A minibinder against a Pseudonocardia isochorismatase family protein

A helical cysteine, reached by the tail of the binder, marks this site on an isochorismatase family protein from an unclassified Pseudonocardia. The 66-residue starting design laid a strand between target strands and brought two helices against the neighbouring surface. All structures and binding outcomes described here were computed, and none was measured experimentally.

Target sequence: MVFGDDRRPLLEGLADNPLYVGSEAWPAVEAQRVLLGVARELGVPVVHTTGDPNMPGFDWTRRHAGQRAAPAQWRRDPDDFRFVDALAPREGEFVVAKAAPSAFFGTSVPALLQMLGVDSVIVCGESTSGCVRATAVDAASHRLRVTVPADCVYDRHEAAHAIALFDLAAKYADVVPSADVVAALRKLP

Starting binder sequence: MFSLVDALREQGNLELADFLEDFLDQLDEEIFGEDEREKQKKRVEDRFTSKERPSKVAIIVLKFSF

Backbone model:
Amino acid sequence: MVFGDDRRPLLEGLADNPLYVGSEAWPAVEAQRVLLGVARELGVPVVHTTGDPNMPGFDWTRRHAGQRAAPAQWRRDPDDFRFVDALAPREGEFVVAKAAPSAFFGTSVPALLQMLGVDSVIVCGESTSGCVRATAVDAASHRLRVTVPADCVYDRHEAAHAIALFDLAAKYADVVPSADVVAALRKLP
Amino acid sequence: MFSLVDALREQGNLELADFLEDFLDQLDEEIFGEDEREKQKKRVEDRFTSKERPSKVAIIVLKFSF
Repeated sequence: MVFGDDRRPLLEGLADNPLYVGSEAWPAVEAQRVLLGVARELGVPVVHTTGDPNMPGFDWTRRHAGQRAAPAQWRRDPDDFRFVDALAPREGEFVVAKAAPSAFFGTSVPALLQMLGVDSVIVCGESTSGCVRATAVDAASHRLRVTVPADCVYDRHEAAHAIALFDLAAKYADVVPSADVVAALRKLP
Repeated sequence: MFSLVDALREQGNLELADFLEDFLDQLDEEIFGEDEREKQKKRVEDRFTSKERPSKVAIIVLKFSF
């Protein structure tokens, strides 16, 4: 995860927090900021998802991540799940808590998308091989068309990021630069 | 982002590092090569501009990483 204005290299941040993704995520945060700005201008619904450490089963997933970083003083801090200022939810946008990789699993997201009458989703954020991939697969399983803006997603691992985008593009989604997504959105009636 | 290619080079495993780098370059070409990029771009444009079945879209922003 990205936190506040923390721009430390990956290994330094992982010593403190096993959820840290590293400073190279920030170009993707900037691309998301631009995409959200366009969505807000055009009235495109935005659904923000983040972890809630108070949800049942949350500690199961953290235990797996914590084994890699196992710092003696690592603690669950509620501020770790807060959106950075660049991506902060605005009034009228939706915020959904999750405790699993997919935004669809055990959440109101499927019902919310049905109520909004959408047949297509744009999936961005963190991490490419984790929550992005899992959410895109579930969206495709719900018969939604899926777009992944390639520069709006990031991961800890170069190879995991590349393989996840390749597999998504081959099977479940259209993977394109965010500039092409913006151009297409501006053509909405 | 952690580079496995760089880690292998630092360990002196240059052949595996070169193989992995070439493999990652091939994956990038499969997604972002000129022909495939244009196909994906066209599908996205058609999705949002169809007069007979206009798409209604939402953006899902994922903060939580596992």

Each trial edited the running best, initially the starting design. Edited residues always belong to the binder, and since edits came in groups, none could be credited alone.

Trial 1. Phe48 to Met, Ile59 to Val and Phe64 to Ala were predicted to be neutral. Met48, in helix 3, kept target Ile122 and Ala184, while Val59 preserved the strand's backbone hydrogen bonds. In the tail, Ala64 gave up target Phe58 and Lys98, among others, suggesting that the ring was dispensable. The starting design was retained.

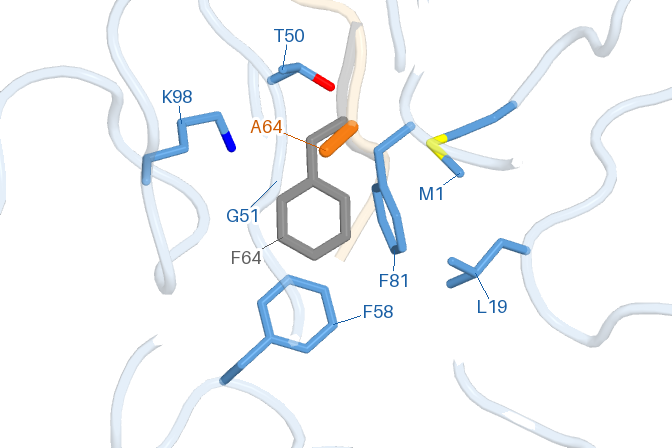
Phe64 to Ala near target Thr50, Phe58, Phe81 and Lys98, with the old side chain gray, the new one orange and target residues blue. Only one of the repeated predictions is pictured each time, with dashes for its possible hydrogen bonds; some don't hold up in repeat predictions, and the text doesn't count them.

Trial 2. With Ile31 to Val, Lys63 to His and Phe64 to Gly, predicted binding was stronger. In helix 2, Val31 exchanged target Leu165 for Ala169. Lys63 had reached the backbone of target Val2, whereas His63 hydrogen-bonded to target His48 and lay against Phe83 and Leu87, a setting plausibly suited to a compact polar ring. Gly64 only grazed the surface. This became the running best.

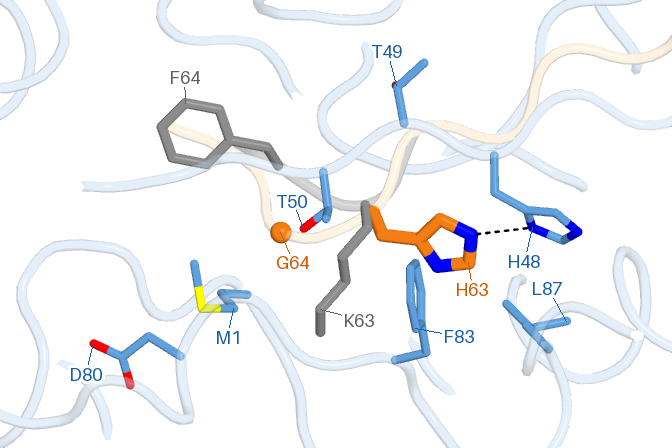
Lys63 to His and Phe64 to Gly near target His48, Thr49, Phe83 and Leu87.

Trial 3. Phe2 to Ile, Arg47 to Asn and Leu62 to Asn left predicted binding about the same. Ile2 kept the N-terminal backbone bonds, but Asn47 lost the helix 3 salt bridge to target Asp174. At the strand's end, Asn62 traded packing on target Val132 for hydrogen bonds to Thr49, Lys98 and Thr135. Gains and losses may have cancelled, and the edits were dropped.

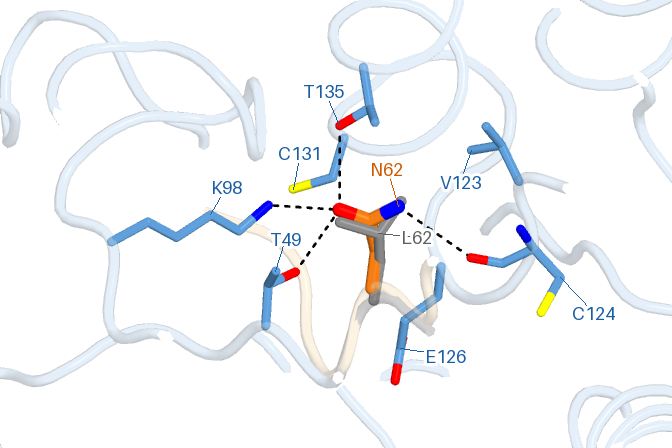
Leu62 to Asn among target Thr49, Lys98, Cys131 and Thr135.

Trial 4. Glu45 to Phe, Phe48 to Trp and Ile60 to Thr made no appreciable difference to the modelled interface and were not kept. Phe45 replaced a salt bridge to target Lys187 with packing, and Trp48 gained target Ile122 and Val181 but lost Leu188. In the strand, Thr60 left target Phe104 and Thr135, its hydroxyl bonding instead to the Ile122 backbone.

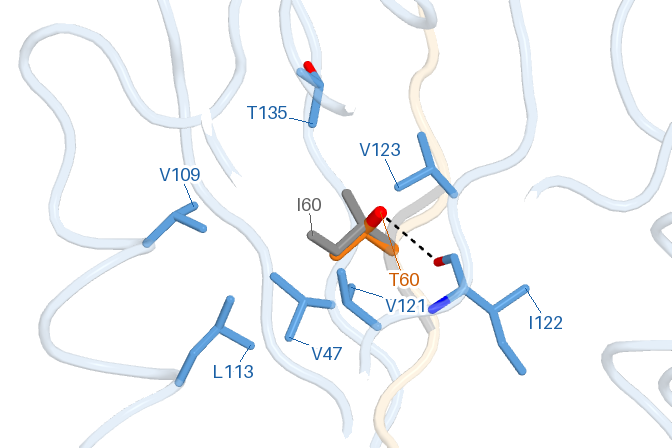
Ile60 to Thr near target Val121, Ile122 and Thr135.

Trial 5. After Val31 to Trp, Arg43 to Lys and His63 to Arg, predicted binding was weaker. Lys43 preserved the salt bridge to target Asp174, and Trp31 exchanged target Val175 for Ala170. The long Arg63 reached target backbone at Val2, Asp80 and Arg82 but abandoned His48 and Leu87, a possible source of the loss. The running best stood.

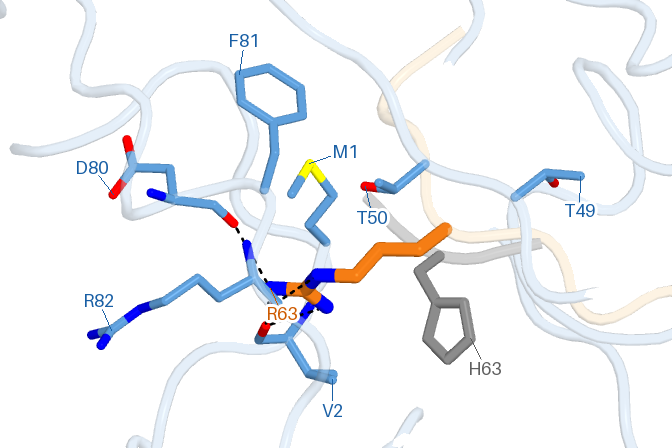
His63 to Arg near target Val2, Thr50, Asp80 and Arg82.

Trial 6. Glu45 to Asp, Arg47 to Gln and Ile59 to Val proved neutral in the prediction and were set aside. Asp45 still paired with target Lys187. Gln47 lost the salt bridge to target Asp174 but bonded to Ser120, again suggesting that this position did not need a charge. Val59 shed only its contact with target Leu35.

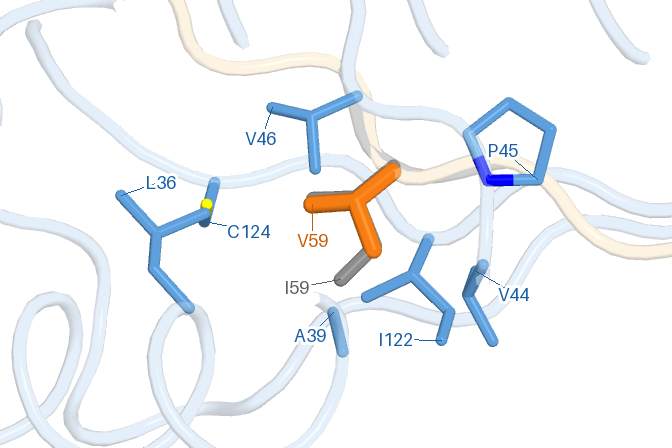
Ile59 to Val near target Pro45, Val46 and Ile122.

Trial 7. Glu30 to Ala, Ala58 to Met and Ile60 to Glu left the modelled interface comparable, so nothing was carried forward. Ala30 still touched target Phe166, and Met58 extended from the strand to target Val47, Leu113 and Val118. Glu60 lost target Phe104 and Val121 but bonded to Thr49, perhaps offsetting the cost of a charge in largely nonpolar surroundings.

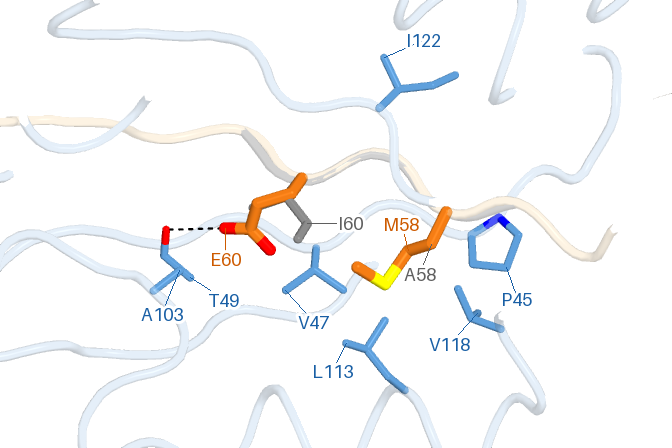
Ile60 to Glu and Ala58 to Met near target Val47, Thr49, Leu113 and Val118.

Trial 8. Phe32 to Leu, Arg53 to Tyr and Ile59 to Val had no clear effect on predicted binding and were discarded. Leu32, in helix 2, kept target Ala150 and swapped Val175 for Val176, one hydrophobic contact for another. Loop position 53 engaged the target consistently in neither form, and Val59 maintained the strand pairing.

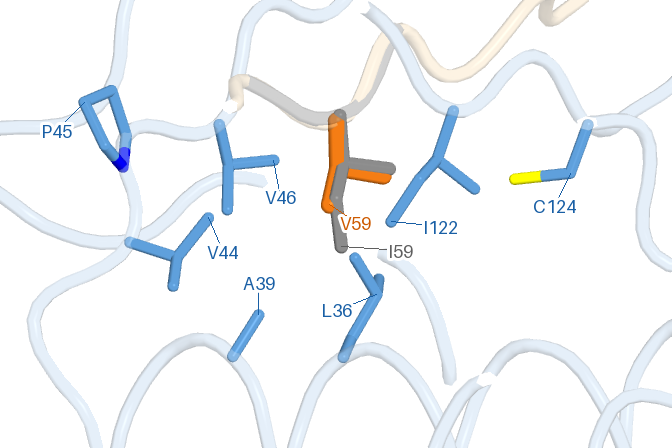
Ile59 to Val beside target Val44, Pro45 and Ile122.

Trial 9. Phe48 to Tyr, Ala58 to Gln and Leu62 to Val were predicted to be deleterious and were rejected. Tyr48 kept the same partners, while Gln58 placed a polar amide against hydrophobic target Val47, Leu113 and Val118. Val62 lost target Val132 and Thr135 without adding hydrogen bonds. Either the amide's setting or this uncompensated loss may have contributed.

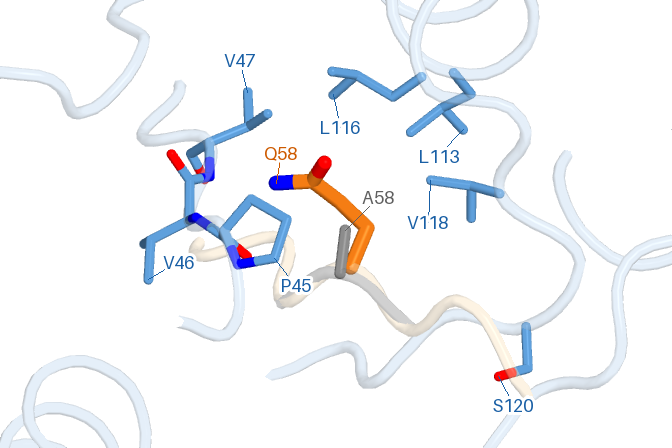
Ala58 to Gln near target Pro45, Val47, Leu113 and Val118.

Trial 10. With Leu24 to Asn, Ile59 to Trp and His63 to Tyr, the modelled interface deteriorated sharply, and the running best was retained. The complex could not be placed reliably, so no new contacts could explain the result. Leu24 had rested on target Glu158 and Ala159. Conceivably, tryptophan crowded the strand near target Ile122, or tyrosine fitted poorly beside target His48.

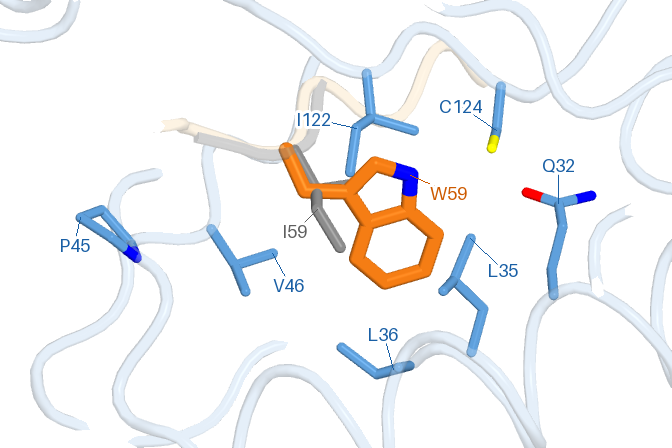
Ile59 to Trp with target Leu35, Leu36, Pro45 and Ile122.

Trial 11. Leu27 to Val, Thr49 to Ser and Leu62 to Met were predicted to be neutral. Val27, in helix 2, lost target Ile163, and Ser49 only brushed target Lys187. The flexible Met62 kept leucine's partners and added target Lys98, Ala103, Val123 and Gly125. The extra packing brought the group no net benefit, and it was dropped.

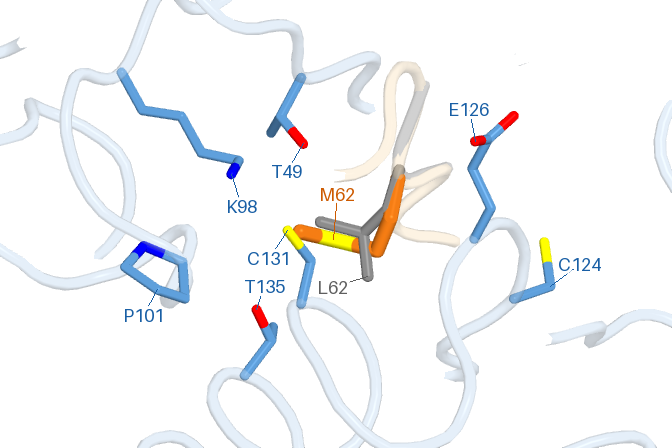
Leu62 to Met among target Lys98, Cys131 and Thr135.

Trial 12. Gln26 to Val, Glu30 to Ala and Ile59 to Val left predicted binding essentially unchanged and were not adopted. Position 26 remained clear of the target, Ala30 retained target Phe166, and Val59 retained target Ile122. Apparently, little depended on the atoms removed.

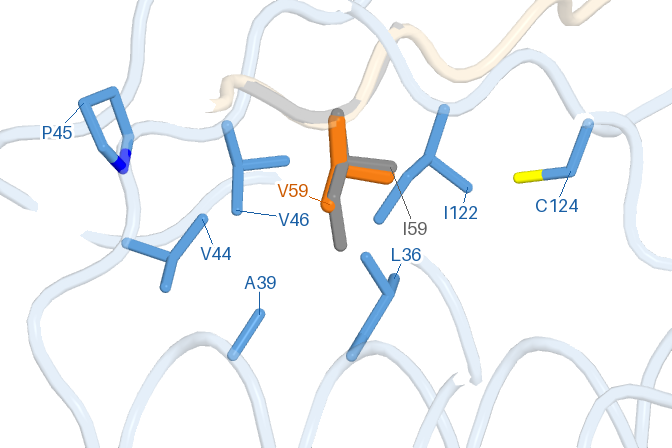
Ile59 to Val near target Ala39, Pro45 and Ile122.

Trial 13. On making Thr49 to Ala, Val57 to Pro and Ile59 to Val, the modelled interface improved. Ala49 still touched target Lys187. At the strand's start, Pro57 left target Val121 and Ile122 for Val44 and Leu188, and its ring may have stiffened the backbone. Val59, a recurring member of neutral groups, seemed a less likely cause. All three entered the running best.

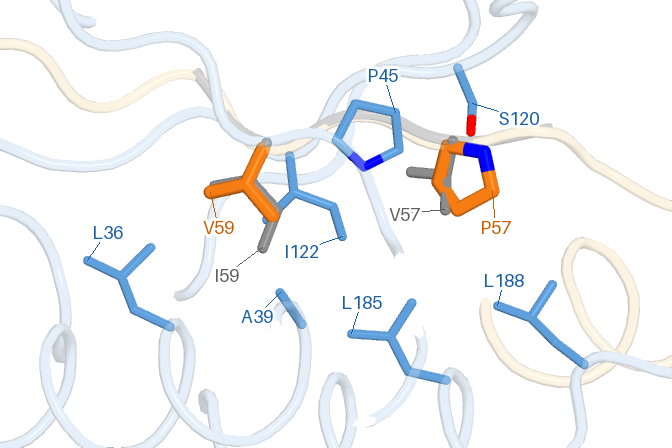
Ile59 to Val and Val57 to Pro near target Pro45, Ile122 and Leu188.

Trial 14. Arg37 to Tyr, Ala58 to Gly and Leu62 to Asn were predicted to be beneficial and were carried forward. In helix 3, Tyr37 replaced a salt bridge to target Asp180 with packing and a hydrogen bond. Gly58 lost side-chain contacts but kept the strand pairing. Asn62 again bonded to target Thr49, Lys98 and Thr135; given trial 3, any benefit probably depended on accompanying changes.

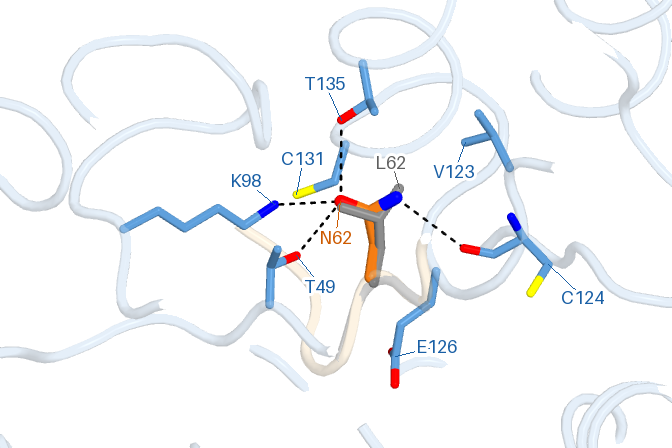
Leu62 to Asn near target Thr49, Lys98, Cys124 and Thr135.

Trial 15. Glu36 to Ser, Arg47 to Asn and Phe48 to Ile gave stronger predicted binding and were kept. Position 36 had no lasting target contact before or after. Asn47 lost the salt bridge but, unlike in trial 3, hydrogen-bonded to target Thr147 and Asp174. Ile48 released target Leu188 while holding Ile122, Ala184 and Leu185, so the smaller pair may have seated helix 3 better.

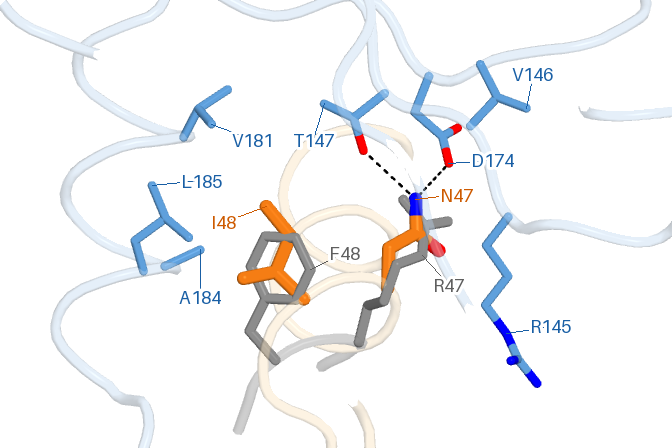
Phe48 to Ile and Arg47 to Asn near target Thr147, Asp174, Ala184 and Leu185.

The design from trial 15 was the overall best, with a confidently modelled interface and far stronger predicted binding than the start.

Final binder sequence: MFSLVDALREQGNLELADFLEDFLDQLDEEVFGEDSYEKQKKRVEDNIASKERPSKPGVIVNHGSF

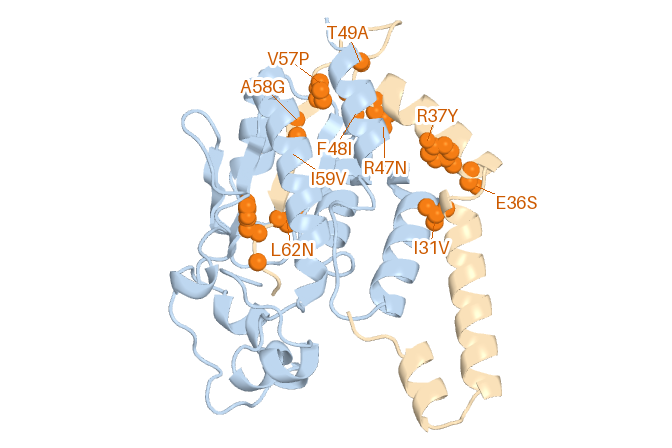
The final complex, with the target pale blue, the binder pale orange and side chains differing from the start as orange spheres.

The predictions favored a binder strand whose positions 58 to 62 paired through their backbone with target residues 45 to 49 and 120 to 126. The best combination had proline at 57, glycine at 58, aliphatic residues at 59 and 60, and asparagine at 62, bonding to polar groups near target Cys131. Histidine at 63 met target His48, and 64 needed no side chain. Outside the strand, the models favored modest hydrophobic residues at 31, against target Phe166, and 48, against target Leu185, with hydrogen-bonding groups at 37 and 47 facing target Asp180 and Asp174. The N-terminal backbone and Phe66 also carried contacts, though neither was tested by removal. The clearest combination to avoid was Asn24, Trp59 and Tyr63. Trp31, Lys43, Arg63, Tyr48, Gln58 and Val62 also appeared only in groups with weaker predicted binding, although none was individually shown to be responsible.